# Redesigning a minibinder against an MPN domain-containing protein

The target was an MPN domain-containing protein from *Allomuricauda*.

Target sequence: MNVDESKHREKHISGTADIAQIMLNILWRQNRLHRKKEYFWTIGLNIGNDIEYIELVTIGTSNRNILKPVEVLSMPVSKNCKKIILCHNHPSGKLEPSEADLEFTEKMKLAAALMEIEVLDHIIITEMNYETI

Starting binder: MTLEELFSLLNPDEAEKFEELRRKLARYMARYAKFRESGRPTPRDFREYEEFDELFEILLQFVLRAAQ

Predicted starting complex, target first:
């Protein structure tokens, strides 16, 4: 689970689909039991839209209101990344964001703005597909 | 709302205090991120975690009110 995300470093991103494909591949490296868990990642980008890092922030139940801004934003602040993408999976296979997902996304956008960080997107993935919030 | 827009709503003393708190949060977050890279931090290793999380919420509420 502590994947060395540095092997994705400097990959240029042209759009959401590029990130989604990378995250789908990461999810598929998990065994079947682990793919039933909900993971939350952040992806940090430099000004040229190259990946600086991918961090697995948490593993667990889908209760987004437990995940605090300091946990989400500590890595991009530490690495001086000004652009991030949020990503989590739905083990159910349903792409529709929950109300909690929507509320969490808005809170994180405000929190990131306080740190001069832009949240470019929040991607929901399943084993087969993705959607953005 | 951008930081520039927020600062346009604050008097100089408020803006200075707000920026001081933001810098404290940024330093804490950097320390927390480095600690996470080295292993499994516990809440005891970050006793100030709850204090800084509370300050973060205060700043967020301030931004939300200013945006109204």

All structures and binding effects here are model predictions, and experiments might show otherwise.

## Variant 1

Introduced together into the binder, alanine 33 to valine and phenylalanine 56 to methionine gave a greatly improved predicted affinity. On helix 2, Ala33 had touched only the target's Ser74, whereas valine also reached Val77 and Ser78. On helix 3, methionine kept the ring's contacts with target Pro69, Val70 and Ala111 but gave up Leu73 and Leu114. Either valine's added bulk or methionine's flexibility may have improved the fit. This variant became the parent sequence.

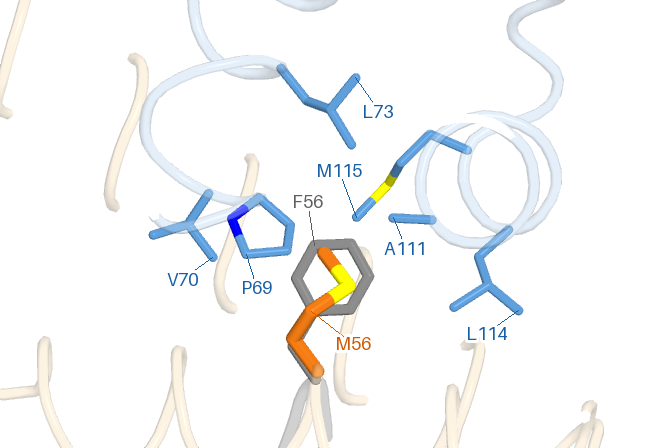
Phenylalanine 56 (gray) to methionine (orange), with target residues including Pro69, Val70 and Ala111 in blue. Here and below, any dashes link polar atoms that lie close in one sampled model; the text follows the consensus of the predictions, so the two can differ.

## Variant 2

Leucine 25 to arginine was a large setback for predicted binding. The helix 2 leucine had rested against target Leu114 and Met115, and with arginine the binder could not be placed reliably. A charge was probably unwelcome on so greasy a patch, and leucine stayed.

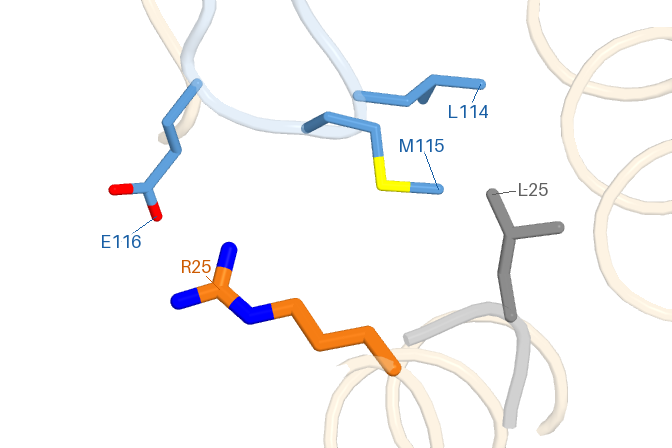
Leucine 25 to arginine, overlaid on the parent's pose beside target Leu114, Met115 and Glu116.

## Variant 3

With arginine 22 changed to glutamate, the binder was predicted to be a looser partner. From helix 2, arginine had formed a salt bridge with target Glu116 and a hydrogen bond to the Leu114 backbone. Glutamate could supply neither and merely grazed Leu114, which likely explains the loss. Arginine was retained.

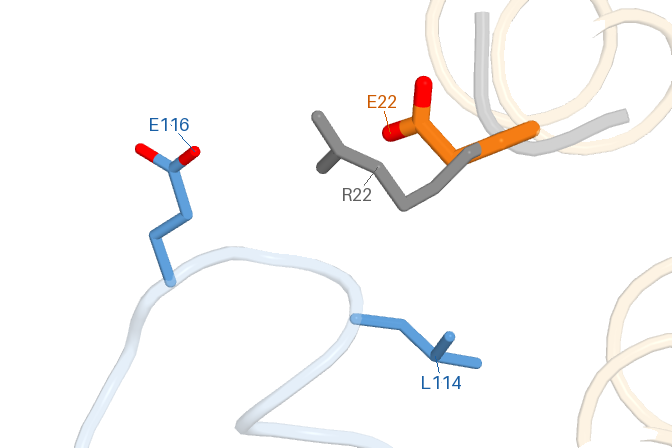
Arginine 22 to glutamate, near target Leu114 and Glu116.

## Variant 4

Tyrosine 49 to lysine, on helix 3, conserved the computed affinity. Both side chains lay against target Val70 and Glu71, and a salt bridge replaced the hydrogen bond to Glu71. Binder Asp53 meanwhile lost its bridge to target Lys68, perhaps offsetting any gain. The parent sequence stood.

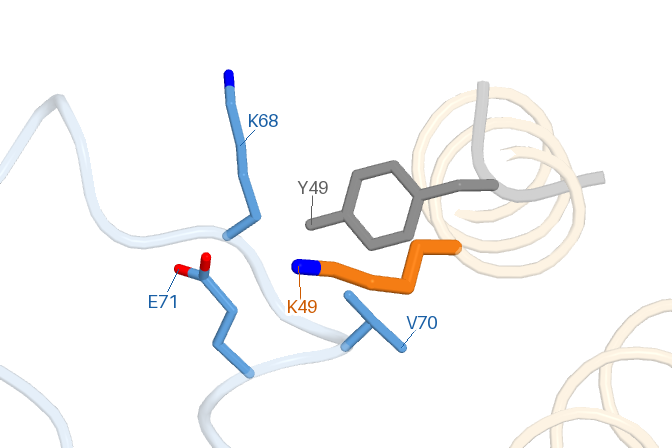
Tyrosine 49 to lysine, with target Lys68, Val70 and Glu71.

## Variant 5

Methionine 1 to tyrosine with leucine 3 to glutamine was a neutral change for modelled binding. The terminal methionine had only brushed target Ala113, while tyrosine settled against Leu110. On helix 1, glutamine kept leucine's contact with target Glu116 and added a hydrogen bond. Losses elsewhere, including binder Arg22's bond to the target backbone, may have balanced these gains. Neither substitution was kept.

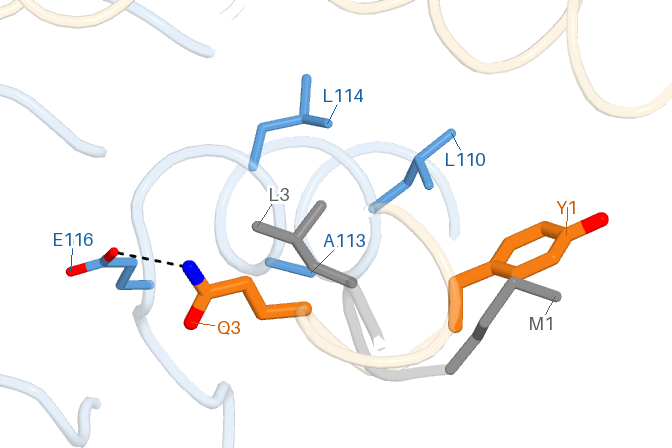
Methionine 1 to tyrosine and leucine 3 to glutamine, near target Leu110, Ala113 and Glu116.

## Variant 6

Engineered in together, leucine 3 to glutamate and tyrosine 32 to glutamine made a far looser predicted partner. Glu3 still touched target Glu116, but now set like charges side by side. On helix 2, Tyr32 had hydrogen-bonded to target Glu71 and leaned on Ser74, whereas glutamine found no lasting contact. Repulsion, the missing ring or both could be responsible, and the pair was discarded.

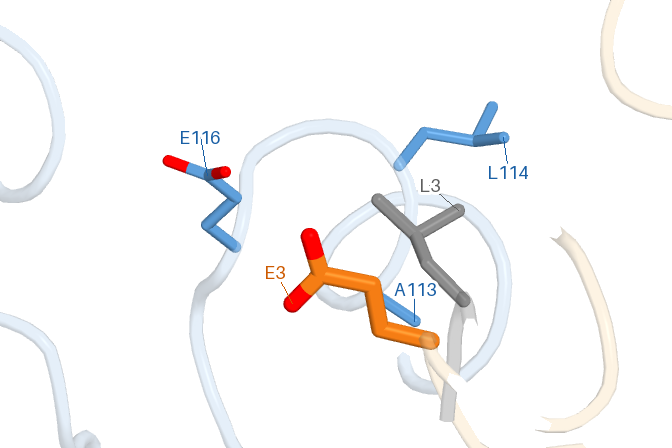
Leucine 3 to glutamate, beside target Ala113, Leu114 and Glu116.

## Variant 7

Phenylalanine 52 to alanine, on helix 3, improved the predicted affinity. Alanine still touched target Val70, and the binder's Met29 and Tyr32 now reached that valine too, with Tyr32 also lying against target Glu71. Removing the bulky ring may have let its neighbours close in. This became the parent sequence.

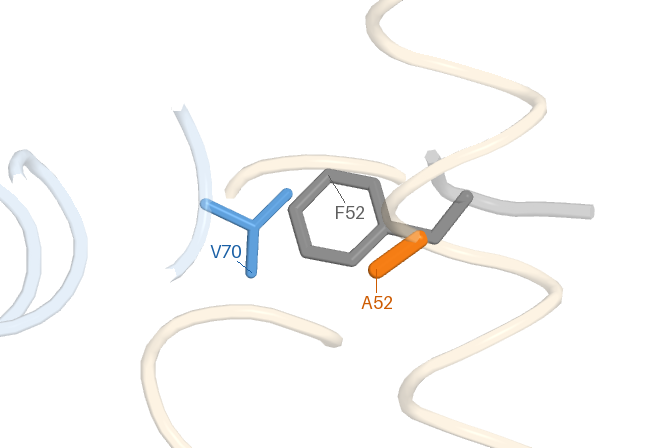
Phenylalanine 52 to alanine, at target Val70.

## Variant 8

Methionine 29 to leucine was neutral for computed binding. From the middle of helix 2, leucine lost target Ser74 but held Val70, Val77 and Met115, suggesting that the nonpolar contacts were the ones that mattered. Methionine remained.

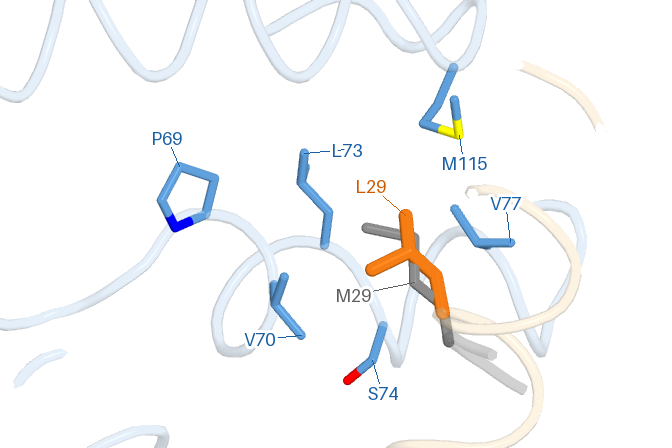
Methionine 29 to leucine, among target Val70, Ser74, Val77 and Met115.

## Variant 9

Leucine 3 to isoleucine left the binder an essentially unchanged partner in the prediction. Leucine had rested on target Glu116, while isoleucine only skimmed Ala113, Leu114 and Glu116. Close packing here seemed to matter little, and the substitution was not adopted.

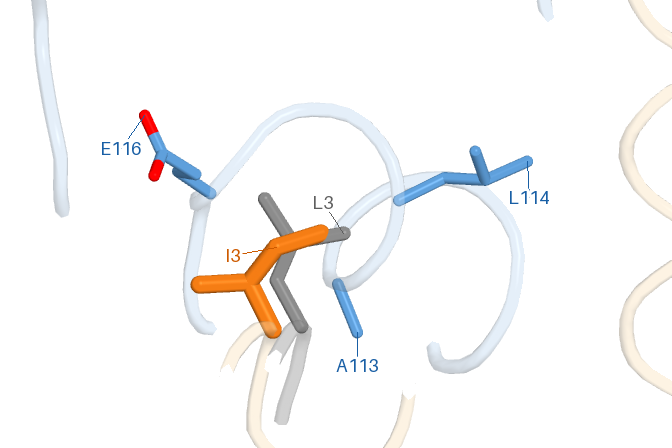
Leucine 3 to isoleucine, near target Ala113, Leu114 and Glu116.

## Variant 10

Glutamate 57 to glutamine, on helix 3, conserved the expected affinity. The salt bridge to target Lys107 disappeared, leaving a glancing contact with Pro69. That ion pair was apparently worth little, as often happens when water competes for the charges. The parent sequence kept glutamate.

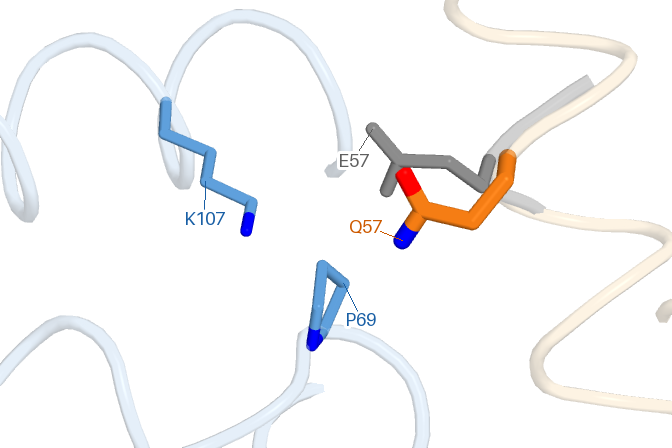
Glutamate 57 to glutamine, with target Pro69 and Lys107.

## Variant 11

Glutamate 37 to valine was a setback for predicted binding and was dropped. The helix 2 glutamate had scarcely reached target Met75, and valine made no consistent contact. The contacts do not explain this result.

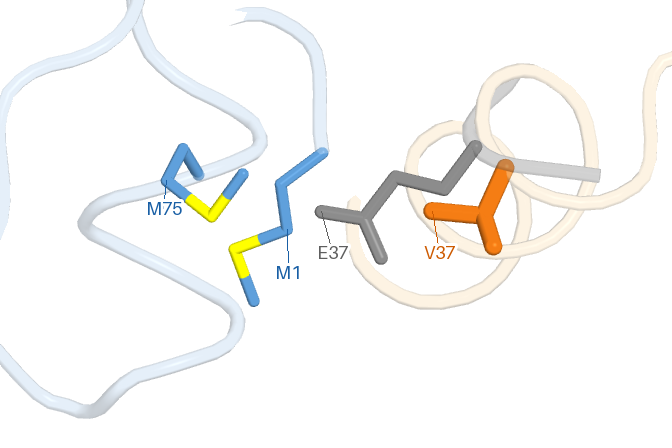
Glutamate 37 to valine, with the target's Met1 and Met75.

## Variant 12

With tyrosine 32 to aspartate and leucine 60 to valine, the binder was modelled as a much looser partner. Tyrosine had covered target Val70, Glu71 and Ser74, where aspartate offered just a hydrogen bond to Ser74. On helix 3, leucine had spanned target Lys107, Leu110, Ala111 and Leu114, but valine reached only Ala111. Lost packing was the likely cause, though it cannot be apportioned between the sites. Neither substitution went forward.

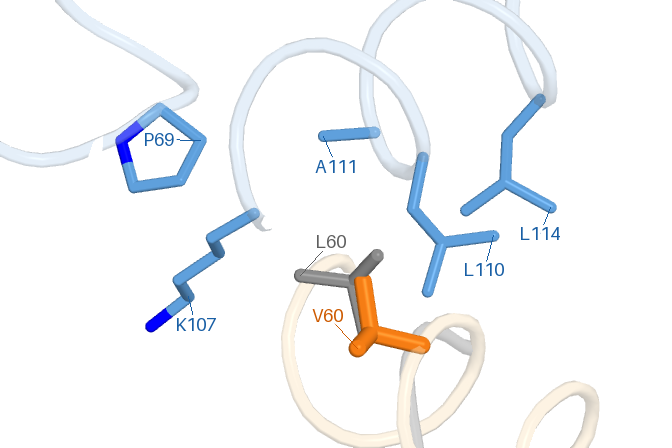
Leucine 60 to valine, facing target Lys107, Leu110, Ala111 and Leu114.

## Variant 13

Arginine 36 to lysine, on helix 2, gave about the same predicted affinity. Lysine preserved the salt bridge to target Glu55 and traded a hydrogen bond to the Val57 backbone for one to Ser74. Either positive side chain seemed adequate, and arginine stayed.

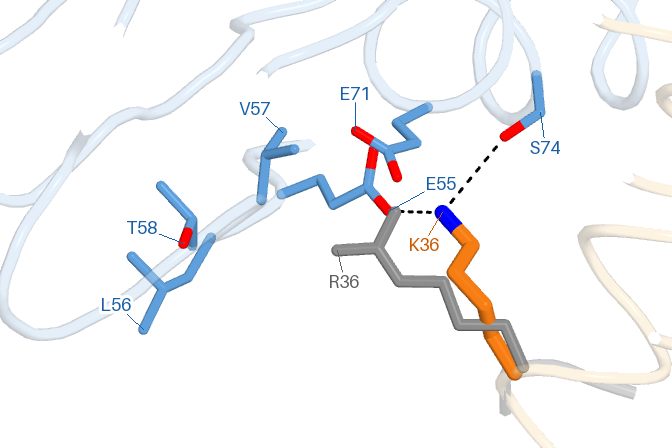
Arginine 36 to lysine, near target Glu55, Val57 and Ser74.

## Variant 14

Aspartate 53 to isoleucine was a neutral change for modelled binding. The helix 3 aspartate had lain against target Lys68, and isoleucine added Val70. Binder Tyr49 lost its own contact with that valine, so one contact may simply have replaced another. The parent sequence was unchanged.

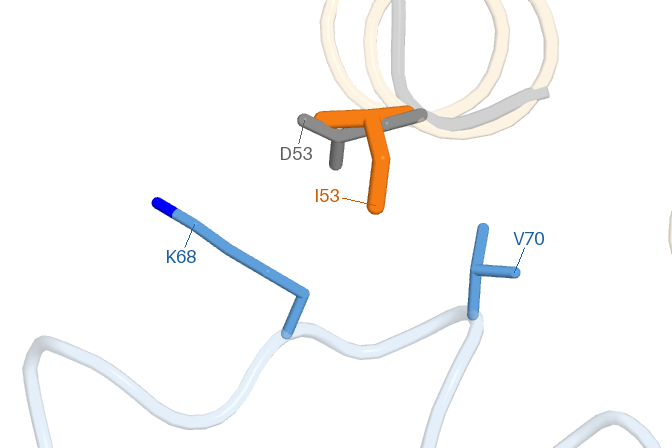
Aspartate 53 to isoleucine, beside target Lys68 and Val70.

## Variant 15

Arginine 22 to glycine made the binder a far looser predicted partner. Arginine had paired with target Glu116 and pressed against Met115, while glycine kept only a trace of the Met115 contact. As with glutamate, losing arginine's interactions probably hurt, and glycine may also have destabilized helix 2. It was rejected.

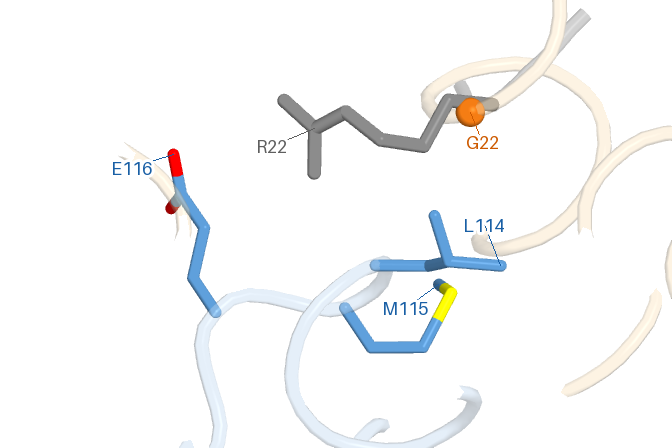
Arginine 22 to glycine, with target Leu114, Met115 and Glu116.

## Variant 16

Alanine 26 to isoleucine, on helix 2, improved the computed affinity. Alanine had hardly reached target Val77 and Met115, whereas isoleucine sat against Val77, plausibly filling a gap beside this hydrophobic patch. The substitution joined the parent sequence.

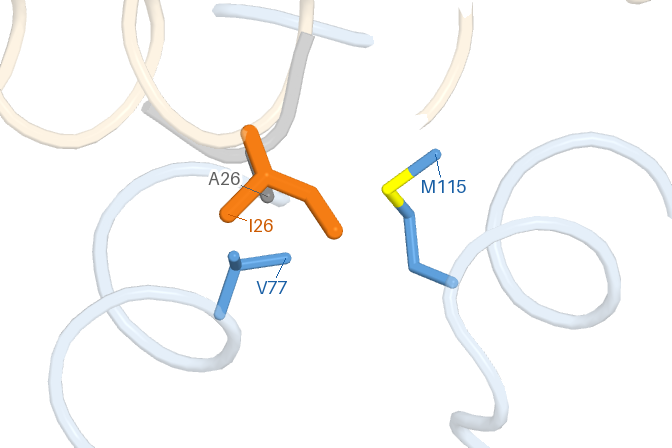
Alanine 26 to isoleucine, near target Val77 and Met115.

## Variant 17

Leucine 6 to isoleucine, on helix 1, was neutral for predicted binding and was not kept. Leucine had grazed target Leu114, and isoleucine touched Leu110, Ala113 and Leu114 just as lightly. Binder Arg22 lost its salt bridge and Ile26 its contact with target Val77, but new packing by binder Leu3, Met29 and Leu64 may have compensated.

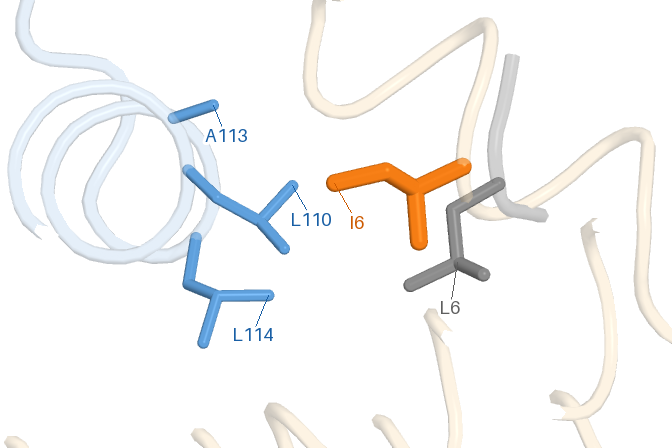
Leucine 6 to isoleucine, beside target Leu110, Ala113 and Leu114.

## Variant 18

With leucine 60 changed to isoleucine, the binder was expected to be an equally tight partner. Isoleucine exchanged target Leu110, Ala111 and Leu114 for Lys107. Binder Met29 and Leu64 picked up target Leu73 and Leu110, respectively, perhaps making up the difference. Leucine was retained.

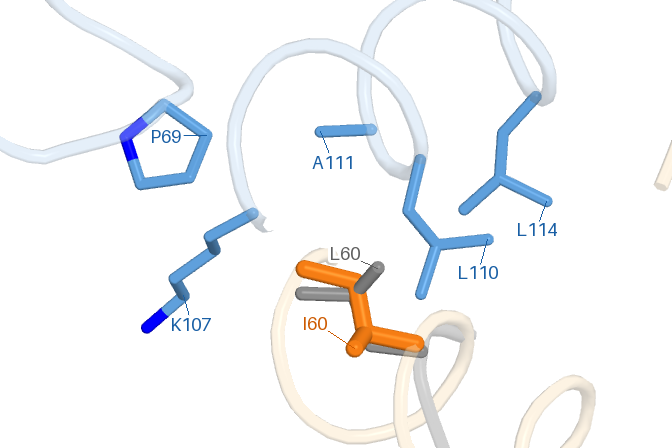
Leucine 60 to isoleucine, with target Lys107, Leu110, Ala111 and Leu114.

## The final design

The best design was variant 16, predicted to bind far better than the start, with a confidently modelled interface. It carried alanine 26 to isoleucine, alanine 33 to valine, phenylalanine 52 to alanine and phenylalanine 56 to methionine.

Final binder: MTLEELFSLLNPDEAEKFEELRRKLIRYMARYVKFRESGRPTPRDFREYEEADELMEILLQFVLRAAQ

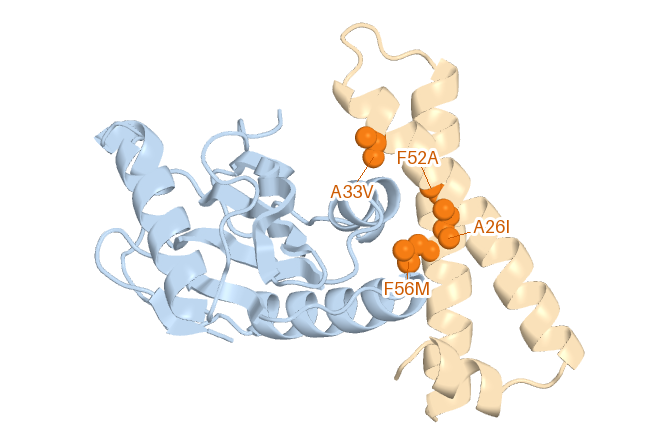
The final complex, with the target pale blue, the binder pale orange and the substituted side chains as orange spheres.

## What this target wants from a binder

The predictions favored nonpolar side chains on helices 2 and 3 covering the target's Val70, Val77, Leu110, Ala111, Leu114 and Met115. On the binder, that meant leucine at 25, isoleucine at 26, methionine or leucine at 29, and leucine or isoleucine at 60. Val33 and Met56 were favored as a pair. Size depended on the site, since growing helped at 26 and shrinking helped at 52.

Around this core, the predictions favored binder Arg22 facing target Glu116, and accepted either arginine or lysine at 36 facing target Glu55. Binder positions 6, 49, 53 and 57 each tolerated the substitution tried.

The predictions argued against arginine at 25, glutamate or glycine at 22, and valine at 37. They also favored keeping binder Tyr32 and avoiding glutamate at 3 and valine at 60, although that evidence came only from paired substitutions.